Researcher: The target is a STAS domain-containing protein from Actinomycetota.

Target sequence: MSLRVSTQEIGRHLVLAFDGALDLSSLPRFSDALTKHLRPSMSAVLDLDGITVLDDAAVGILLGVAARRRDAGDPLAVVCTNPDIIDRLRRMGVGAGVPIVSSVLDIASP

Starting nanobody, numbered sequentially along the chain: DVQLQASGGGSVQAGGSLRLSCVASQNIYGANSMGWYRQVPGSQRERVALIADDTPNYAGSVEGRFTISRDNAKNSIYLQMNNLKPEDSAVYYCRARWELPYWGQGTQVTVSS

In silico complex, binder last:
Amino acid sequence: MSLRVSTQEIGRHLVLAFDGALDLSSLPRFSDALTKHLRPSMSAVLDLDGITVLDDAAVGILLGVAARRRDAGDPLAVVCTNPDIIDRLRRMGVGAGVPIVSSVLDIASP
Amino acid sequence: DVQLQASGGGSVQAGGSLRLSCVASQNIYGANSMGWYRQVPGSQRERVALIADDTPNYAGSVEGRFTISRDNAKNSIYLQMNNLKPEDSAVYYCRARWELPYWGQGTQVTVSS
Repeated sequence: MSLRVSTQEIGRHLVLAFDGALDLSSLPRFSDALTKHLRPSMSAVLDLDGITVLDDAAVGILLGVAARRRDAGDPLAVVCTNPDIIDRLRRMGVGAGVPIVSSVLDIASP
Repeated sequence: DVQLQASGGGSVQAGGSLRLSCVASQNIYGANSMGWYRQVPGSQRERVALIADDTPNYAGSVEGRFTISRDNAKNSIYLQMNNLKPEDSAVYYCRARWELPYWGQGTQVTVSS
């Protein structure tokens, strides 16, 4: 399974979109994309709506990034509309302080 | 530029079936992911089914009842919906993402008890 990463600027937001599986084999790619693209003093959106698998380790990485950005005062949001994934993210603590929204398109007019 | 046209909605009784179609204006072979979403007025959009890298994923509420598929020759993706329930009533949207996501217009599905 491969993980595809794409980036886009929509208004004042950097959007990092992920498609495919977030599992043990793709963790380095996930972590590398976050490290390479997330900048201080910039609003960021992680679009997880294209993922088919989400390992607990990937959520752990996300939690670490969220905590660092919270401490720095840099806004971070997650896009996801899969109810099962949303539930798991919230149970693991992502939804606290990191909004989970339904679409990146709600930010940028079509 | 890219356009997606969703169709196939309608009214059915509980337990019935419908097949939704979504035709793209460009080759879907290279899309990173393709999926079906639904929305009830006043609620957030919910992902129902997704294909990425030929692997499907379904919301738990529809697993075993819905099947996503694609036909690259027709630039189309489909959602076969079986054993429909009143809670499946919604406007259904298709989406495909290459680098950017593109959305189809909605098609209404209404399931009466």

Every effect described rests on a computed assessment of a predicted structure, with nothing measured.

The first step is E99Y, in the binder's CDR3. What happens?

Modeller: Computed binding goes down sharply. E99 only grazes target S6, yet with tyrosine there the binder has no reliable placement. Losing the charge or adding a bulky ring may be responsible, but so light a contact explains little. The starting design remains the reference, the best so far, on which the next substitution is made.

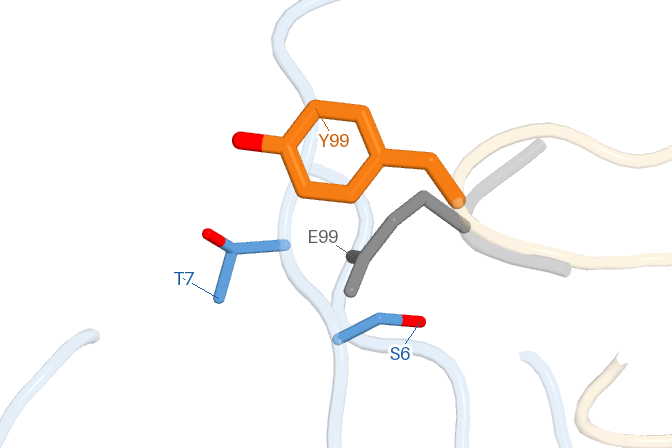
E99Y beside target S6 and T7, with the old side chain gray, the new one orange and target residues blue. These views use one predicted model apiece and draw its polar contacts as dashes; the description keeps to bonds found in a majority of the models.

Researcher: What about N32H, in CDR1?

Modeller: It is predicted to improve binding and becomes the reference. Histidine lies against target R4 and D19, just as asparagine does, and its flat ring may cover that charged pair more fully. Elsewhere, binder L50 gains contact with target I51 and binder R97 settles against target D19, while binder Y37 loses its hydrogen bond to target D49.

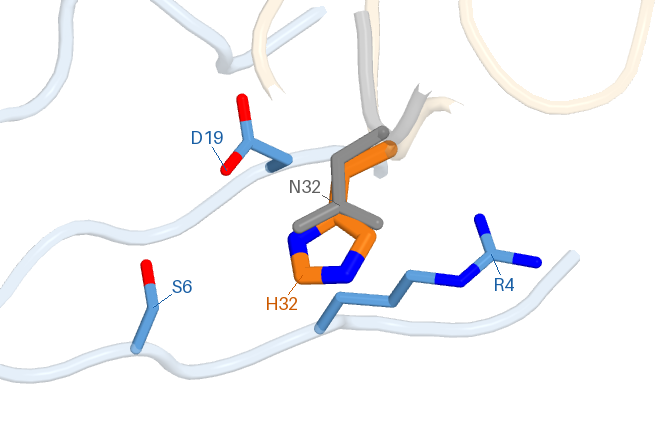
N32H with target R4, S6 and D19.

Researcher: How do T55W in CDR2 and E99N in CDR3 fare together?

Modeller: They come out far behind in the prediction. In the reference, T55 rests against target M1 and E99 against target S6, but the variant's position is too uncertain to describe new contacts. Either substitution, or both, could be responsible, and neither is kept.

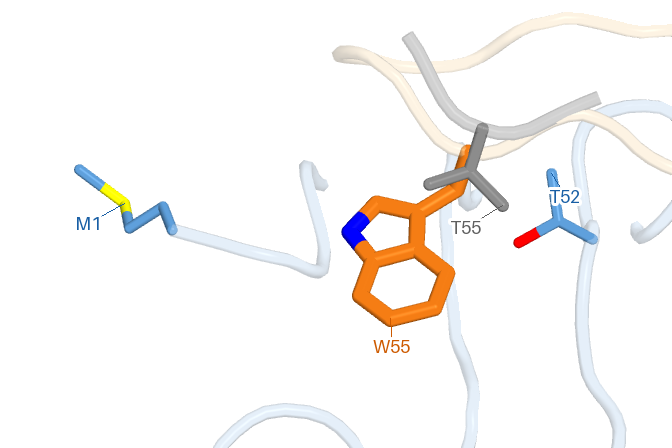
T55W with target M1 and T52.

Researcher: And P56I, in CDR2?

Modeller: The modelled interaction gets stronger. Proline has no lasting target contact, and isoleucine only brushes target T52. The neighbouring binder T55, however, now lies against T52 and hydrogen bonds to it, and binder Y37 regains its bond to target D49, though binder R97 sits less closely against target D19. Removing proline's backbone constraint may let the loop settle better. P56I joins N32H in the reference.

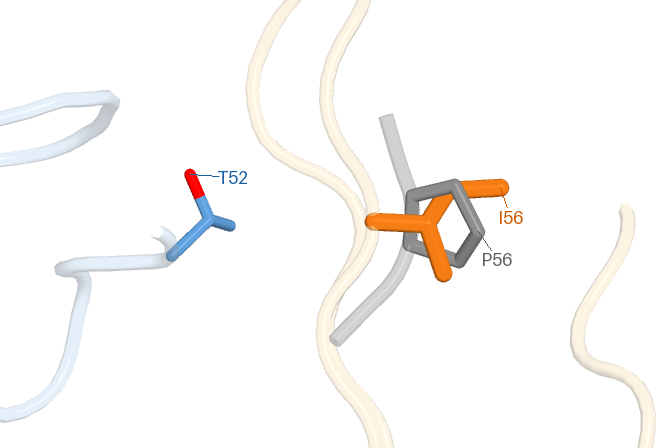
P56I with target T52.

Researcher: What does L50M do in the same loop?

Modeller: That variant is predicted to bind much worse. L50 fits against target G50, I51 and T52, whereas methionine leaves the complex without a dependable arrangement. Both side chains are hydrophobic, so leucine's compact, branched shape probably matters, and a longer, more flexible chain may fit this stretch poorly.

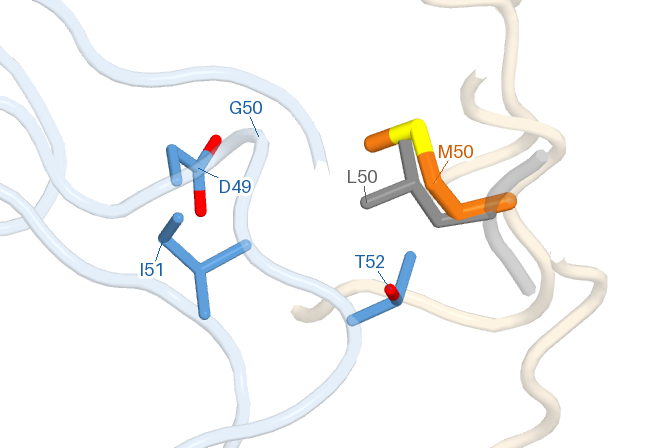
L50M with target D49, G50, I51 and T52.

Researcher: The next step is R97K, in CDR3. How does it compare?

Modeller: Computed binding is about unchanged, so the reference keeps arginine. R97 forms salt bridges with target D19 and D47. Lysine retains the bridge to D19 and lies against that residue, loses the bridge to D47, and adds a hydrogen bond to target S6. The new contacts may offset the loss, with the positive charge still meeting an acidic partner.

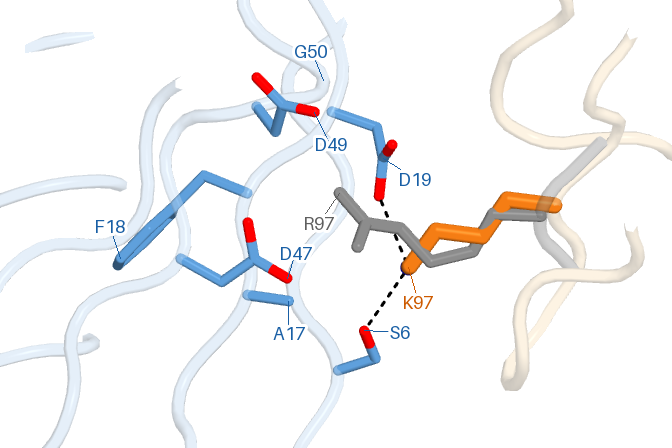
R97K with target residues including S6, D19 and D47.

Researcher: And R95H, also in CDR3?

Modeller: It is predicted to impair binding and is dropped. R95 makes a salt bridge with target D49, while histidine holds no consistent contact with the target. Being shorter and mostly uncharged at neutral pH, it is probably a poor partner for that aspartate. Binder L50 also loses touch with target I51, although binder R97 gains contact with target A17.

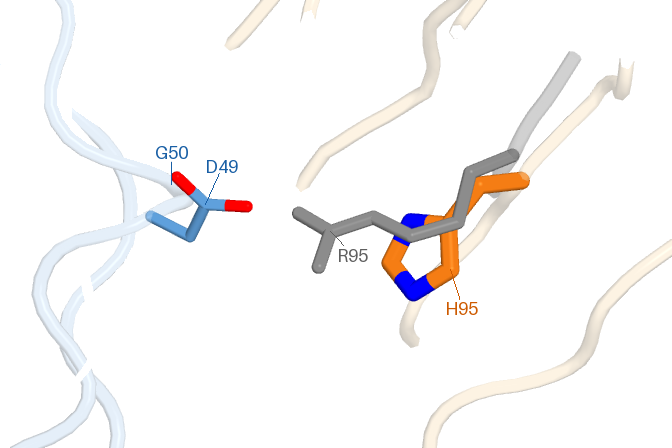
R95H with target D49 and G50.

Researcher: What follows from N57Q, in CDR2?

Modeller: The modelled interaction gets much weaker. N57 sits against target T52 and hydrogen bonds both to its backbone and to target N82. The glutamine variant yields no trustworthy binding geometry. It offers the same amide one carbon farther out, which suggests that these bonds depend on exact reach.

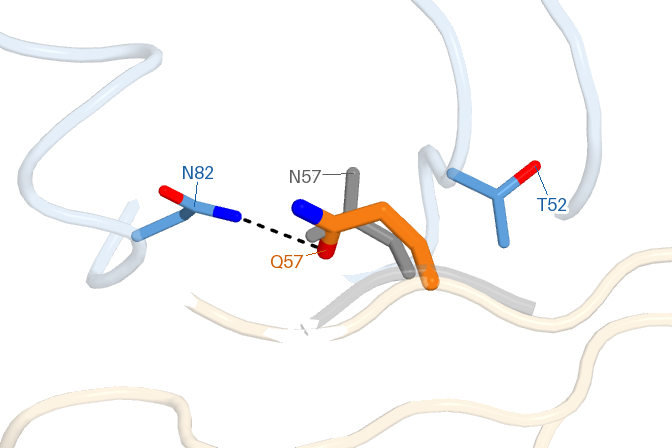
N57Q with target T52 and N82.

Researcher: Back in CDR3, how does R97H do?

Modeller: Computed binding goes down steeply. Arginine's salt bridges to target D19 and D47 give way to a complex too uncertain to read. Since lysine is tolerated here, the likely requirement is a positive charge on a long side chain, and histidine has neither the length nor a dependable charge.

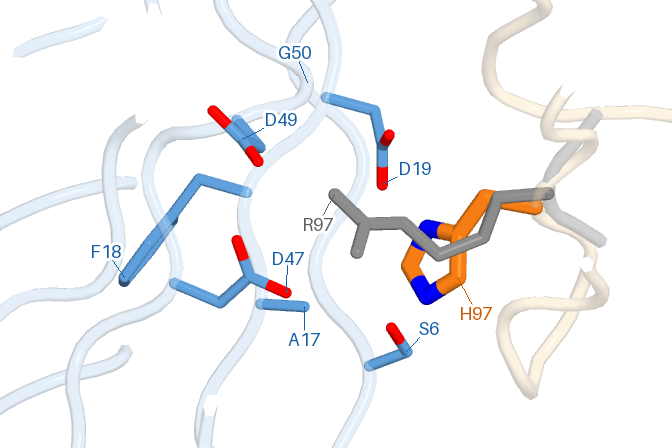
R97H with target residues including A17, D19 and D47.

Researcher: What about L50H, in CDR2?

Modeller: It comes out far behind the reference in the prediction. Leucine's fit along target G50, I51 and T52 has no clear replacement, because the binder cannot be placed with confidence. A polar ring fares poorly, as flexible methionine does, which points to a need for both leucine's shape and its nonpolar surface.

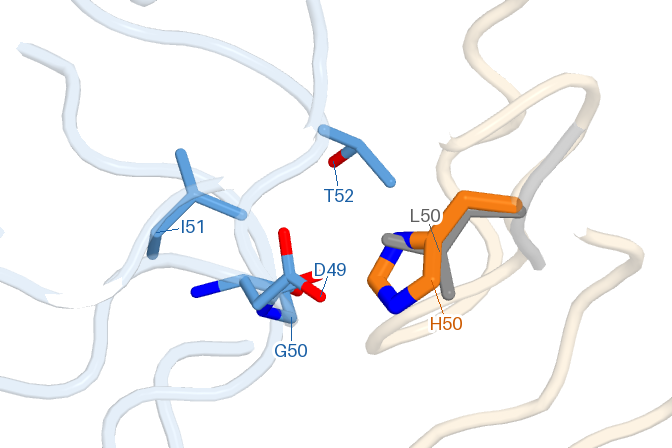
L50H, laid onto the earlier design's pose, with target D49, G50, I51 and T52.

Researcher: And R97Y, in CDR3?

Modeller: Tyrosine is predicted to impair binding severely, and no convincing complex emerges. It is large and can donate a hydrogen bond, but a neutral side chain cannot reproduce arginine's salt bridges to target D19 and D47. Together with lysine and histidine, it suggests that charge counts for more than bulk here.

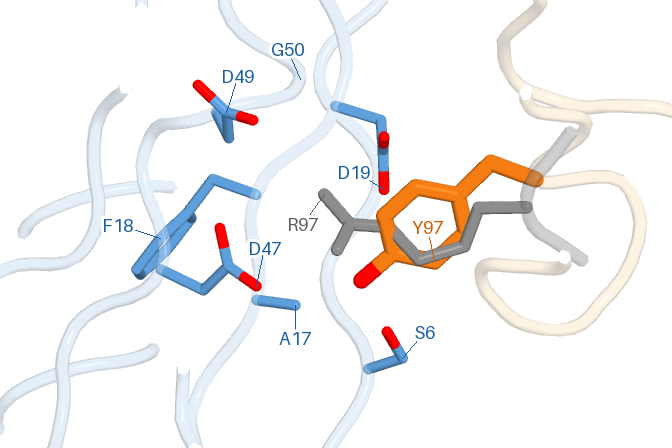
R97Y, laid onto the earlier design's pose, with target residues including D19 and D47.

Researcher: What is the effect of A52G, in CDR2?

Modeller: The variant is predicted to bind far worse. Binder A52 lightly touches target D19, G20, G50 and T52, and glycine keeps only a faint contact with T52. The methyl group may fill a small space between those residues, or glycine may make the loop too flexible. Light contacts do not mean that a residue is dispensable.

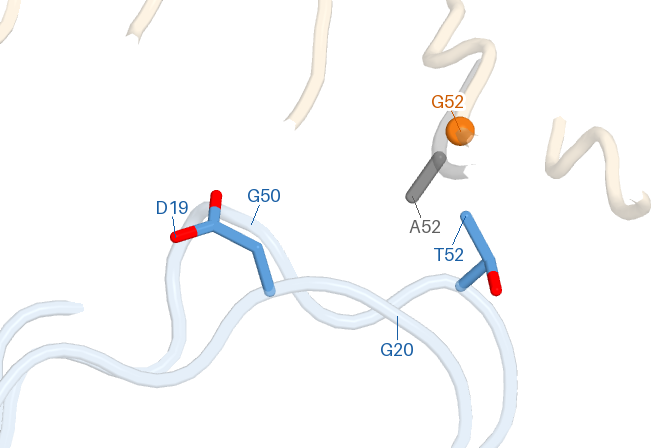
A52G with target D19, G20, G50 and T52.

Researcher: Staying in CDR2, how does T55I compare?

Modeller: Computed binding goes up. Threonine's hydrogen bond to target T52 is lost, but isoleucine still lies against T52 and also reaches target M1. It branches like threonine and offers more nonpolar surface, which may suit this spot. Binder Y37 also shifts its hydrogen bond to the backbone of target D49, and binder R97 gains contact with target A17. Tryptophan may be too large here, though E99N clouds that comparison. The reference now carries N32H, T55I and P56I.

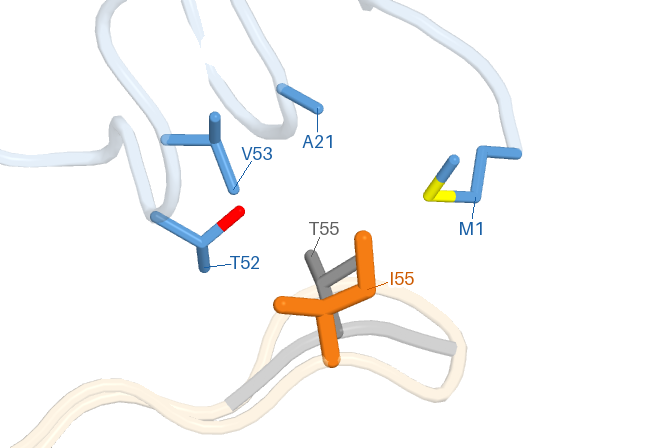
T55I with target M1, A21, T52 and V53.

Researcher: What happens with Y29E in CDR1 and P101L in CDR3 together?

Modeller: The pair comes out ahead in the prediction, and both enter the reference. Binder position 29 has no stable target contact before or after. P101 skims target Q8, while leucine skims both Q8 and target D47. Binder Y37 and R95 now press against target D49, but binder D53 loses its hydrogen bond to target S2, and binder I55 leaves target M1. A closer fit around D49 may explain the gain, which cannot be assigned to either substitution alone.

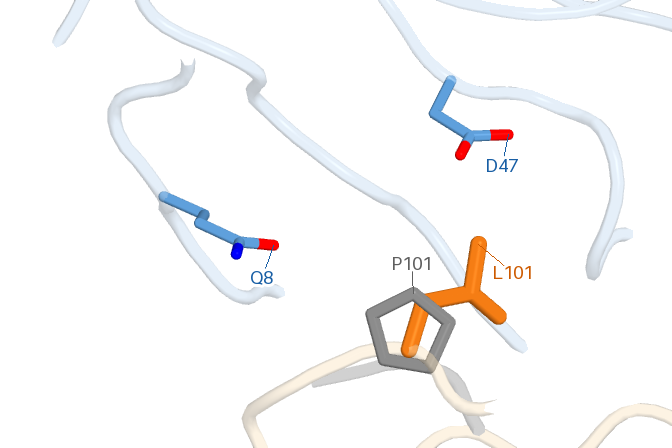
P101L with target Q8 and D47.

Researcher: How about N57L, in CDR2?

Modeller: The modelled interaction becomes far weaker, and the binder's placement is uncertain. Leucine is close to asparagine in size, but its side chain cannot hydrogen bond to the backbone of target T52 or to target N82. Filling the space is apparently not enough.

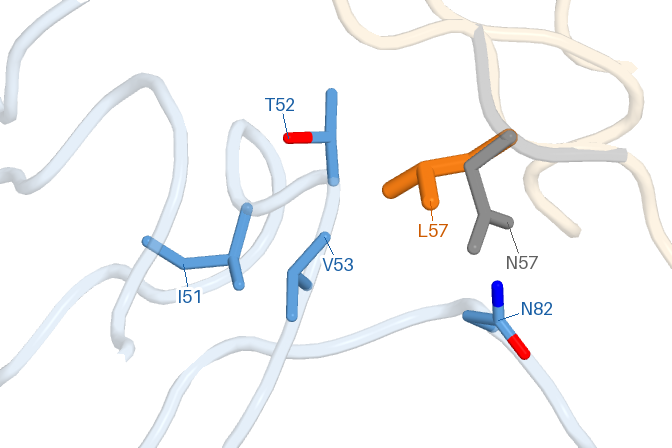
N57L, laid onto the earlier design's pose, with target I51, T52, V53 and N82.

Researcher: And D54G, in that same loop?

Modeller: Computed binding goes down. Neither aspartate nor glycine keeps a steady hold on the target, so the effect is probably indirect. The adjacent binder D53 loses its salt bridge with target R4, and binder L50 loses contact with target I51, although binder Y37 gains a hydrogen bond to target D49. Glycine may loosen the loop that positions D53 and L50.

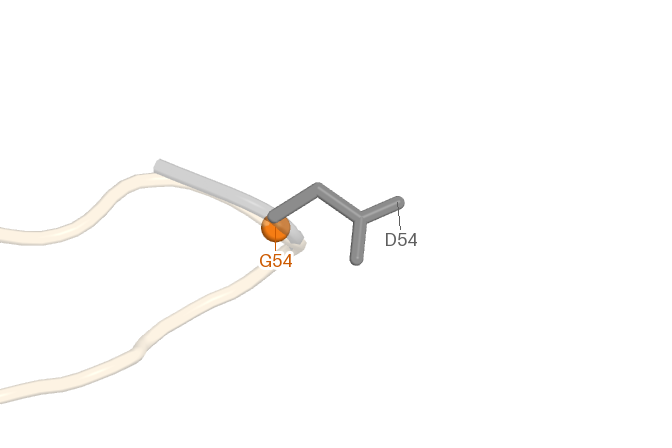
D54G, with no target residue close enough to be drawn.

Researcher: What does N57E do in CDR2?

Modeller: It is predicted to impair binding greatly. Glutamate still lies against target T52 and hydrogen bonds to target N82, but the bond to the T52 backbone is gone. Binder E46, L50 and R95 also lose close contact with target P83, I51 and D49, respectively. Glutamate is longer than asparagine and lacks its hydrogen bond donor. Taken with glutamine and leucine, this suggests that the site needs both a short reach and an amide.

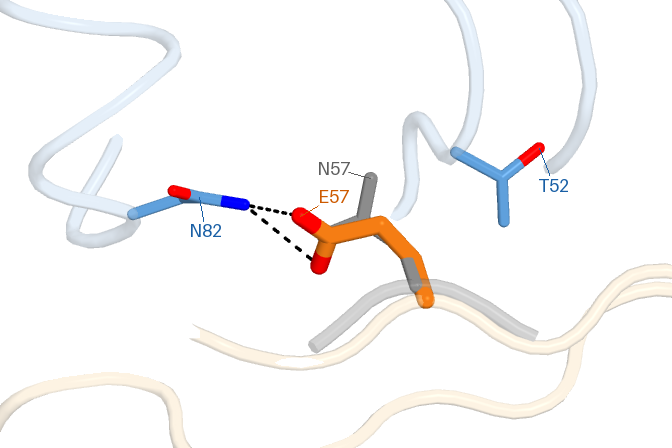
N57E with target T52 and N82.

Researcher: And R95Y, in CDR3?

Modeller: That variant is predicted to bind much worse and is not kept. In the current reference, R95 rests against target D49, while tyrosine gives no credible arrangement of the complex. Both rings tried here fall behind, so a long, flexible, positive side chain seems better suited to this acidic neighbour.

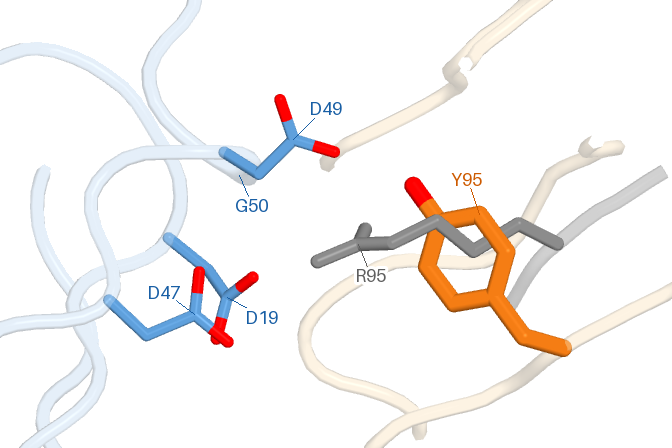
R95Y with target D19, D47, D49 and G50.

Researcher: Which design is best overall?

Modeller: The one carrying Y29E, N32H, T55I, P56I and P101L. It is predicted to bind far better than the starting design, and its interface is modelled with confidence.

Final sequence: DVQLQASGGGSVQAGGSLRLSCVASQNIEGAHSMGWYRQVPGSQRERVALIADDIINYAGSVEGRFTISRDNAKNSIYLQMNNLKPEDSAVYYCRARWELLYWGQGTQVTVSS

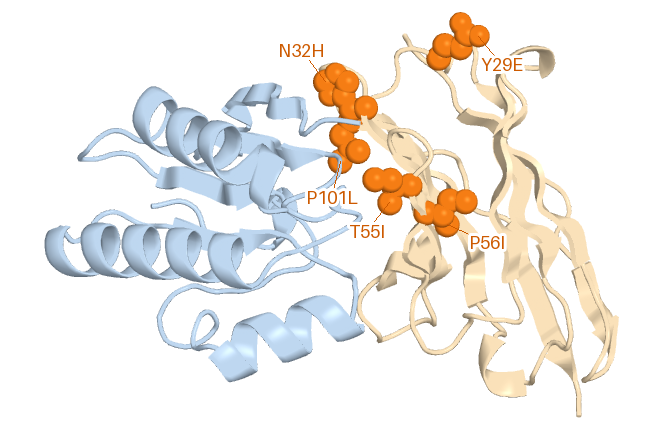
The whole final complex, with the target pale blue, the binder pale orange and the side chains that differ from the start as orange spheres.

Researcher: What does this target want from a binder?

Modeller: The predictions favor long, positive side chains facing its aspartates: arginine or lysine at binder position 97, near target D19 and D47, and arginine at 95, beside target D49. Along target G50 to T52, they favor a closely fitted CDR2, with leucine at 50, alanine at 52 and isoleucine at 55 and 56. Asparagine at 57 supplies hydrogen bonds to the target's T52 backbone and N82. Histidine is preferred at binder position 32, against target R4 and D19, while binder E29 and L101 are supported only as a pair.

The modelled interface also includes hydrogen bonds from binder S33 to target D19 and from the binder's framework residues Y37 and R47 to the target backbone, plus a salt bridge from binder D53 to target R4. No substitution tests those positions.

The predictions argue against rings at binder positions 95 and 97, tyrosine at 99, methionine or histidine at 50, glycine at 52 or 54, and longer or nonpolar side chains at 57. At 50 and 57 they favor keeping the exact shape, since even conservative substitutions there sharply lower computed binding.